Biochemist: A phenylalanine on a helix stands out in this site on small ribosomal subunit protein bS18, from Alphaproteobacteria.

The target sequence is: MSETTEINPAARRTAVGARRPFYRRRKSCPFSGPNAPKIDYKDVRLLSRFLSERGKIVPSRITAVSAKKQRELAQAIKRARFMALLPYIVG

The starting 64-residue minibinder is: SDEEERMLDKAMDLFEYLIEKGKSREAREARRRAIELLRKGLRKEAIRVQLEDLIEIAEELLNQ

In silico complex, binder last:
Amino acid sequence: MSETTEINPAARRTAVGARRPFYRRRKSCPFSGPNAPKIDYKDVRLLSRFLSERGKIVPSRITAVSAKKQRELAQAIKRARFMALLPYIVG
Amino acid sequence: SDEEERMLDKAMDLFEYLIEKGKSREAREARRRAIELLRKGLRKEAIRVQLEDLIEIAEELLNQ
């Protein structure tokens, strides 16, 4: 004997236009490959590309940085902060 | 270089421990000297000497 379930009311459809393009995340690690830049704590411009406005490290899901390179990047940023080449987290 | 980075990592760990032990003035002064040398564009060898000084100061304080 099966149990009867009440069904939701009919949904109203409103589909008028095409979807807007979404910004796509990077698909491959920028630090992998033969021409990839070296992760160097003294290379402030490179490291800054991976920091948010508040100084937090951007998640690897967004940057496509591999888990191994993400650890190297985090350590390089820590070194740069110790040497006062990058600010500590603001806020 | 890998050696410079290893020394920097060690100095960072010792610096943190020195602050916990109340020896923060000495550690901060050595760190400031290393930063000054880097900002003046001195050779990598000069930065290494400052990191060695920081490490030596930290080790001496830990042995007190």

How do they meet?

Structural biologist: Every structure and outcome here is a computed prediction, untested by experiment. That phenylalanine, target F82, lies against binder L8, M12, F15, R31 and L54. Nearby, binder E4 pairs with target K42, and binder E5 and D9 with target R79. Each trial makes replacements in the baseline, the best binder so far.

Biochemist: Do S24G and I47V reduce binding to the target?

Structural biologist: No, they increase predicted binding, and both enter the baseline. Position 24, in helix 2, has no stable target contact before or after. In helix 3, V47 grazes target Y41 and M83, where I47 made no lasting contact. So light a touch hardly explains the gain.

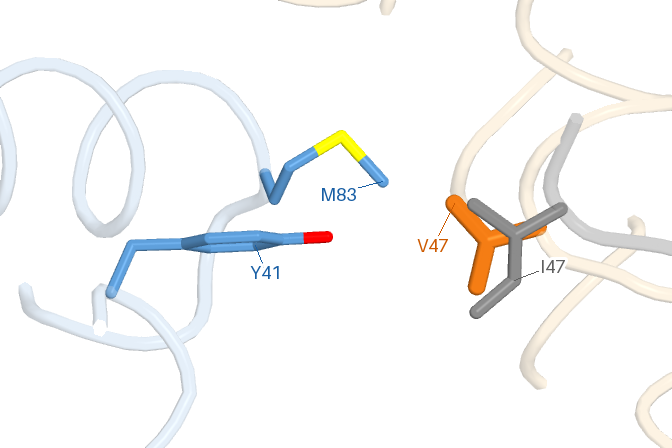
I47V beside target Y41 and M83, with the old side chain gray, the new one orange and target residues blue. Here and below, any dashes link polar atoms that lie close in one sampled model; the text goes by what most predictions agree on, which may be fewer bonds.

Biochemist: How would you describe the impact of E16D and E20A on binding?

Structural biologist: Negligible, the predictions suggest, so neither is kept. Both sit in helix 1. The shorter D16 preserves the salt bridge to target K78, and position 20 engages the target in neither form.

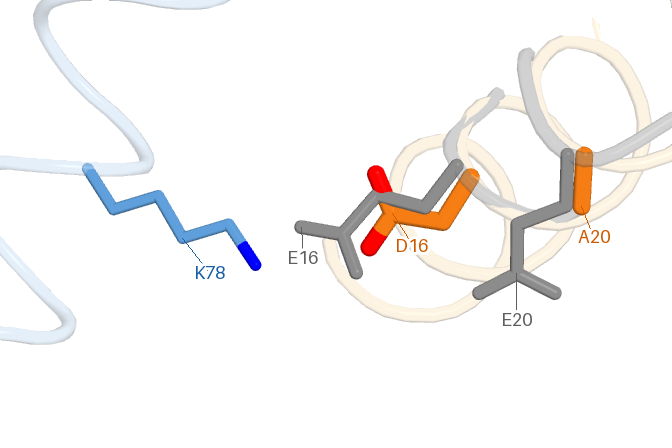
E16D and E20A, shown with target K78.

Biochemist: Rate E4S with M12Q: helps, hurts, or neutral?

Structural biologist: Hurts predicted binding badly, leaving no reliable pose. In the baseline, E4 hydrogen-bonds to target Y41 and pairs with K42, while M12 rests against target K78, R79 and F82. Removing a charge and making a greasy contact polar could each contribute.

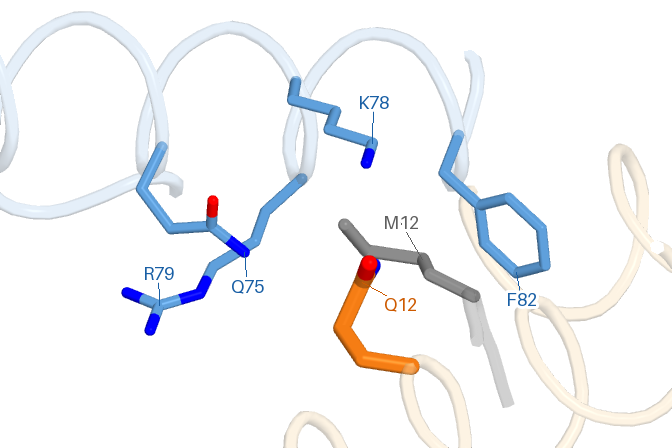
M12Q in an overlay with target Q75, K78, R79 and F82.

Biochemist: Do D9S, I35L and R39G make this a better or a worse binder?

Structural biologist: A far worse predicted binder, with no dependable placement. Binder D9 normally links target Q75 and R79. In helix 2, I35 sits against target M83 and A84, and R39 brushes A84. Serine cannot supply the salt bridge and glycine may loosen the helix, but their effects cannot be separated.

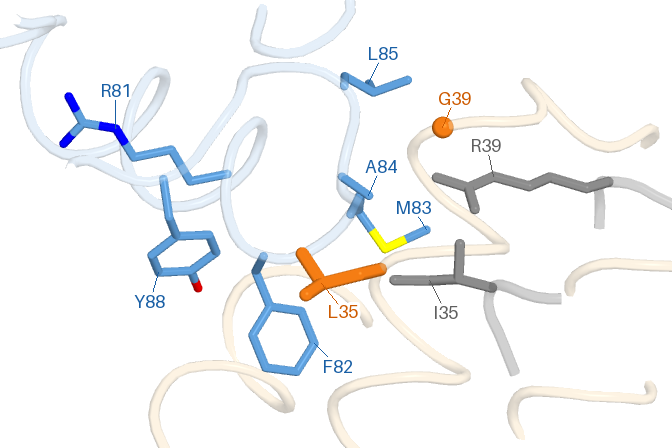
I35L and R39G in an overlay with target F82, M83, A84 and their neighbors.

Biochemist: Do E4Y, A11Y, M12Y and I35L reduce binding?

Structural biologist: Yes, predicted binding drops sharply, and the arrangement becomes uncertain. Binder A11 and M12 both meet target F82 in the baseline, so tyrosines there may crowd it. E4Y also removes the charge facing target K42, while I35L reshapes the side chain facing M83 and A84.

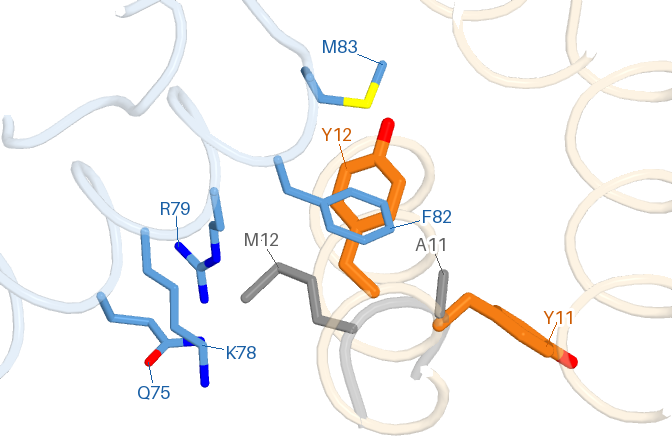
M12Y and A11Y in an overlay with target K78, R79, F82 and M83.

Biochemist: What is the impact of E5W and L54W?

Structural biologist: Strongly negative in the prediction, with no convincing complex. Binder E5 lies against target Y41 and R79, forming a salt bridge to the latter, and L54 reaches target F82 from helix 3. Tryptophan forfeits that bridge and may be too bulky at either position.

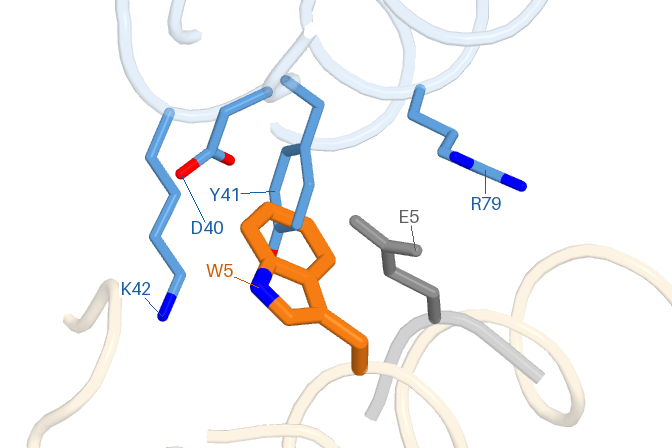
E5W in an overlay with target D40, Y41, K42 and R79.

Biochemist: How do you rate E5T, D9W, F15I and V47W?

Structural biologist: They hurt predicted binding greatly, and no trustworthy pose emerges. Both acids that pair with target R79 disappear, which is a plausible cause. The binder also loses the F15 ring beside target F82 and gains bulk where V47 only skimmed Y41 and M83.

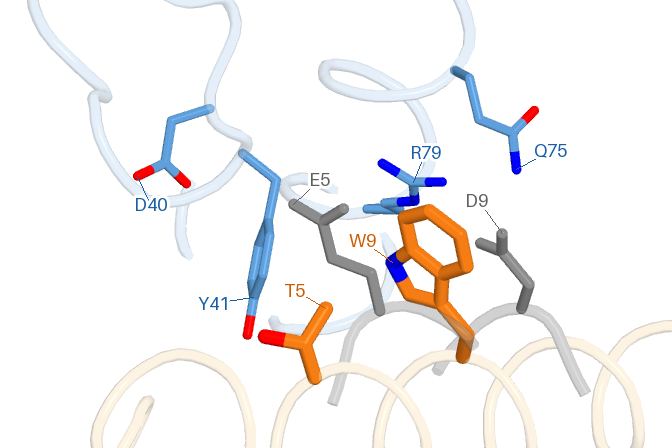
D9W and E5T in an overlay with target D40, Y41, Q75 and R79.

Biochemist: Is it a better or a worse binder with K10R, E36R and L62A?

Structural biologist: A much worse one, as computed, and its position on the target is unresolved. These residues, one in each helix, have no steady target contact in the baseline, so the contacts don't explain the result.

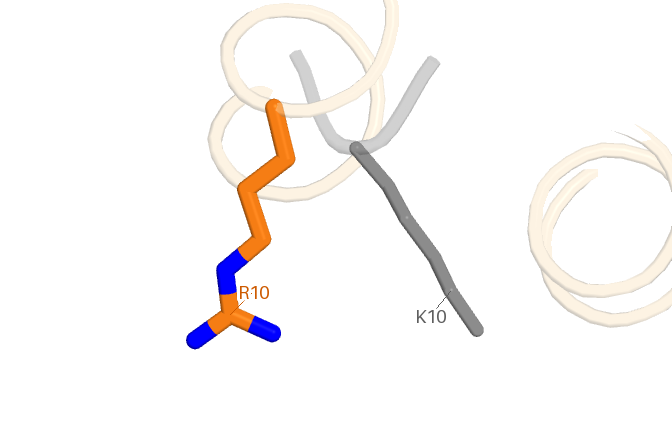
K10R, with no target residue near enough to draw.

Biochemist: Do K23R, R43M and L62A reduce binding?

Structural biologist: No, modelled binding increases, and all three join the baseline. In helix 3, M43 settles against target K42, whereas R43 had no lasting contact. A neutral, flexible chain plausibly suits that lysine better than another positive charge. Positions 23 and 62 stay off the interface. Elsewhere, binder L38 gains target L85, and binder Q50 meets target F82 as A11 and L54 leave it. No replacement can take sole credit.

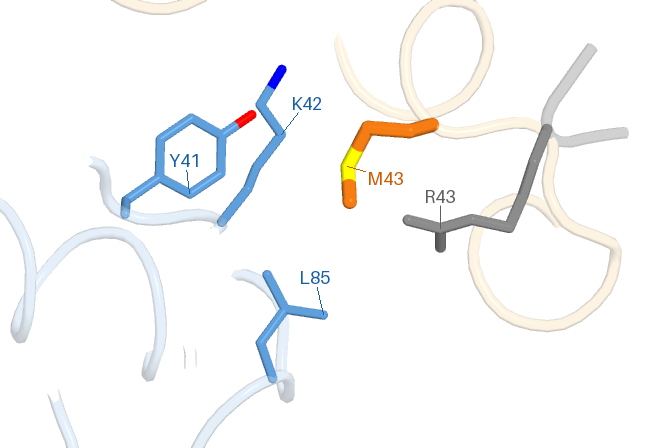
R43M in an overlay with target Y41, K42 and L85.

Biochemist: How would you describe the impact of F15Y, L38A, Q50L and E59R?

Structural biologist: Positive, by prediction, and all four are carried forward. Y15 keeps a ring against target F82, and L50 offers F82 a hydrocarbon in place of an amide, probably a better match. A38 gives up leucine's packing against target M83 and L85, only grazing M83, and position 59 remains uninvolved. Binder R31 gains a hydrogen bond to the target R81 backbone and binder M43 reaches M83, although L8 loses F82.

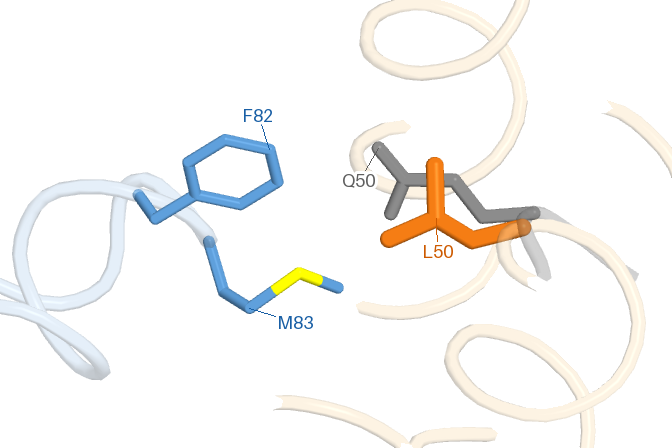
Q50L beside target F82 and M83.

Biochemist: Rate L8K with A38G: helps, hurts, or neutral?

Structural biologist: Hurts severely in the prediction, with no credible docking. Binder L8 nestles among target Y41, R79 and M83, so lysine would put a positive charge in a largely greasy spot beside an arginine. G38 loses the methyl near target M83 and may weaken helix 2.

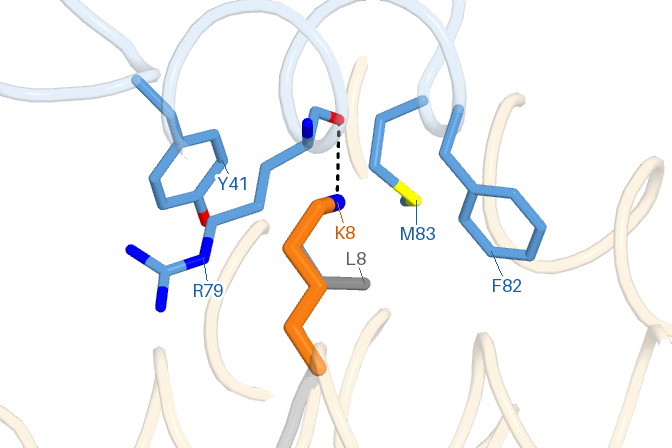
L8K with target Y41, R79, F82 and M83.

Biochemist: Do I19R, V49I, L61V and N63A give a better or a worse binder?

Structural biologist: Neither; predicted binding stays comparable, and the baseline stands. None of these positions, in helices 1 and 3, holds a target contact before or after. Binder R31 loses its bond to the target R81 backbone, suggesting that this bond is dispensable.

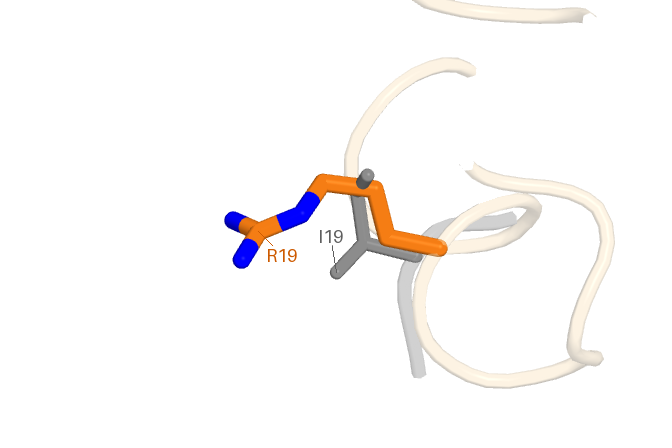
I19R, with no target residue near enough to draw.

Biochemist: Do E5L, L8V, M12W and I35Y reduce binding?

Structural biologist: Yes, computed binding falls steeply, with no settled pose. E5L removes a salt bridge to target R79, and L8V shortens the chain reaching Y41, R79 and M83. Large rings replace M12, beside target F82, and I35, beside M83 and A84. Together they probably spoil the fit.

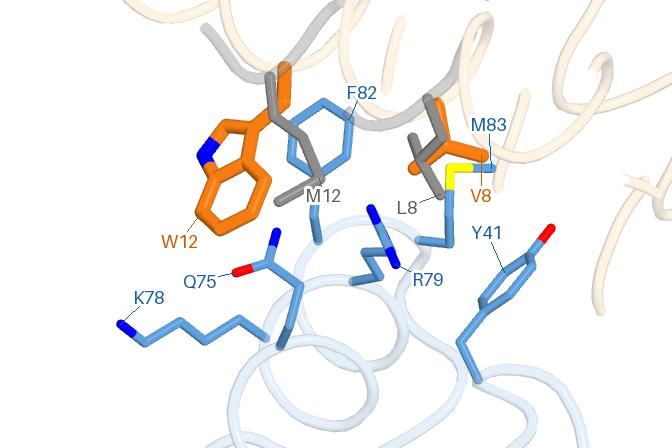
L8V and M12W with target Y41, K78, R79, F82 and M83.

Biochemist: What impact do R31S and V47D have?

Structural biologist: A strongly negative one on predicted binding. Binder R31 lies against target F82 and hydrogen-bonds to the backbone of R81 and F82, whereas serine scarcely reaches F82. D47 gains a hydrogen bond to target Y41, but binder E4 loses its own, and M43 leaves target M83. Either the lost arginine or the new acid could be responsible.

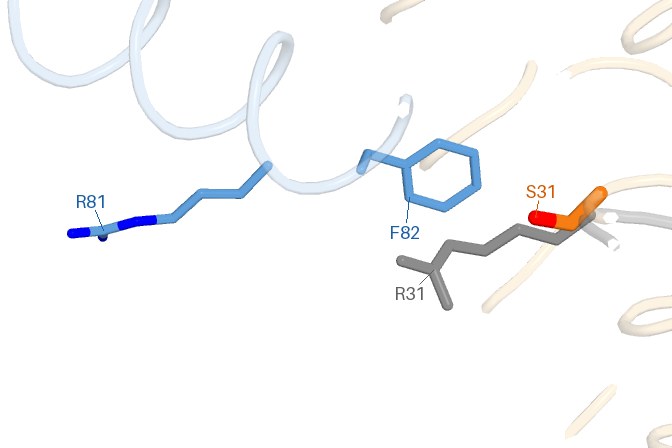
R31S beside target R81 and F82.

Biochemist: How do you rate E4H, E5K, Y15R and I35S?

Structural biologist: They hurt modelled binding greatly. H4 still touches target Y41 and K5 still touches R79, but their salt bridges are gone, as is E4's hydrogen bond. R15 stays against target F82, while S35 only skims F82, M83 and A84. Added positive charge probably suits this basic surface poorly, and packing thins too.

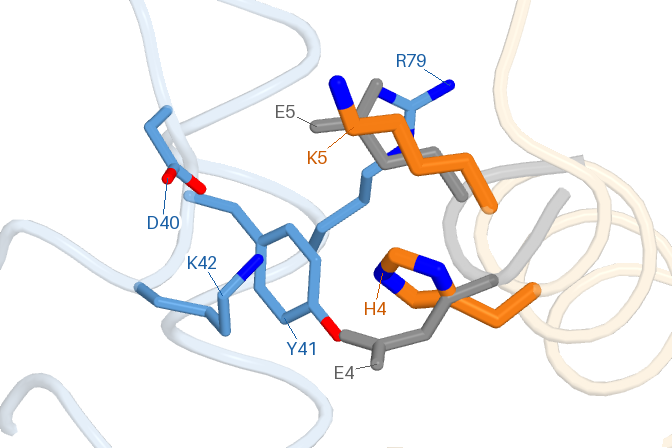
E5K and E4H with target D40, Y41, K42 and R79.

Biochemist: Would D9H and I35L make a better or a worse binder?

Structural biologist: A worse binder, as predicted. H9 loses aspartate's hydrogen bond to target Q75 and its salt bridge to R79, and binder E5 no longer packs against R79. L35 retains the contacts with target M83 and A84, so I suspect position 9, though the trial doesn't isolate it.

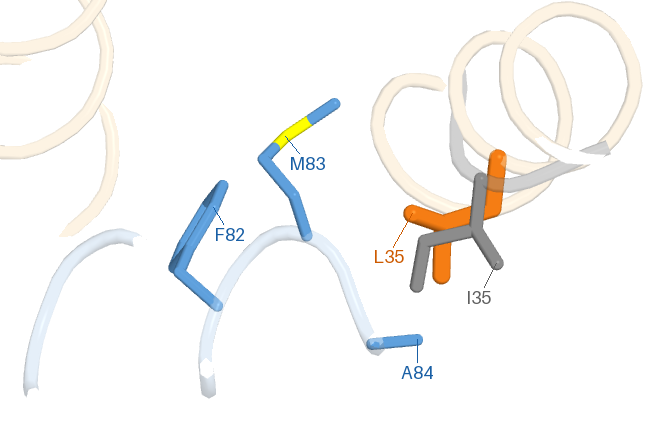
I35L beside target F82, M83 and A84.

Biochemist: Do L8W and I35M reduce binding?

Structural biologist: Yes, a large reduction is predicted. W8 keeps leucine's partners and adds target F82, M35 keeps M83 and A84, and binder A34 and A38 close onto M83. However, binder E5 loses its packing against target Y41 and R79. The bulky ring may displace that part of helix 1, so added contacts need not mean a better fit.

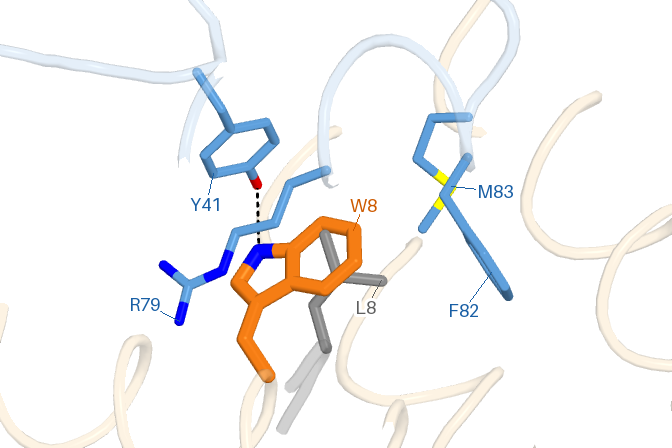
L8W with target Y41, R79, F82 and M83.

Biochemist: How would you describe the impact of D9E and A38L?

Structural biologist: Very negative, by prediction. E9 keeps the salt bridge to target R79 but loses the hydrogen bond to Q75. L38 regains target M83 and L85, while binder M43 loses M83, E5 loses its packing against R79, and R31 loses its bond to R81. The longer side chains may push their neighbors out of place.

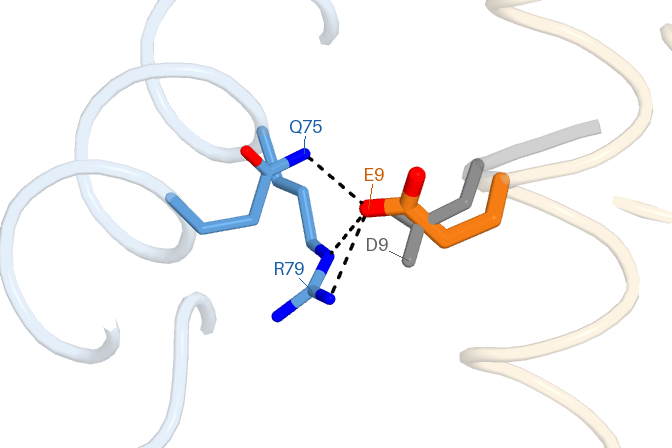
D9E beside target Q75 and R79.

Biochemist: Which design is best overall?

Structural biologist: The one carrying F15Y, K23R, S24G, L38A, R43M, I47V, Q50L, E59R and L62A. It is predicted to bind far better than the start, with a confidently modelled interface.

Its sequence is: SDEEERMLDKAMDLYEYLIEKGRGREAREARRRAIELARKGLMKEAVRVLLEDLIEIARELANQ

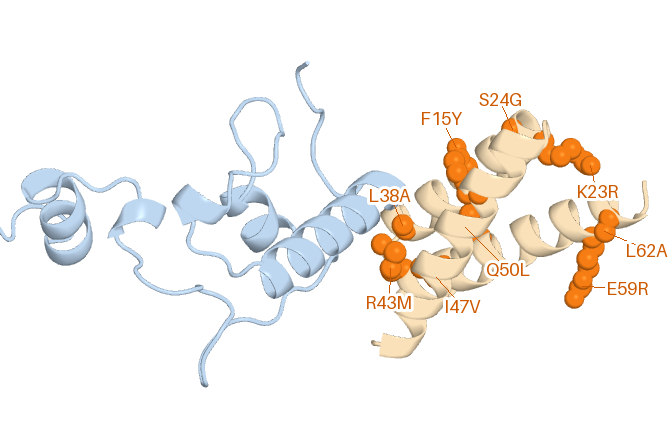
The whole final complex, with the target pale blue, the binder pale orange and side chains that differ from the start as orange spheres.

Biochemist: So what does this target want from a binder?

Structural biologist: The predictions favor a snug, mostly nonpolar cover for target F82 and M83. Binder M12, L50 and an aromatic ring at 15 surround F82, while L8, I35 and M43 cover M83. Arginine at binder position 31 both lies against F82 and bonds to its backbone. Alongside, they favor acids on helix 1: E4 for target Y41 and K42, E5 for R79, and the short D9 for both Q75 and R79.

Because the replacements come in groups, these individual preferences are inferences. Still, the predictions argue against removing those acids, putting large rings or polar side chains at 8 and 12, or trimming 31 or 35 to serine.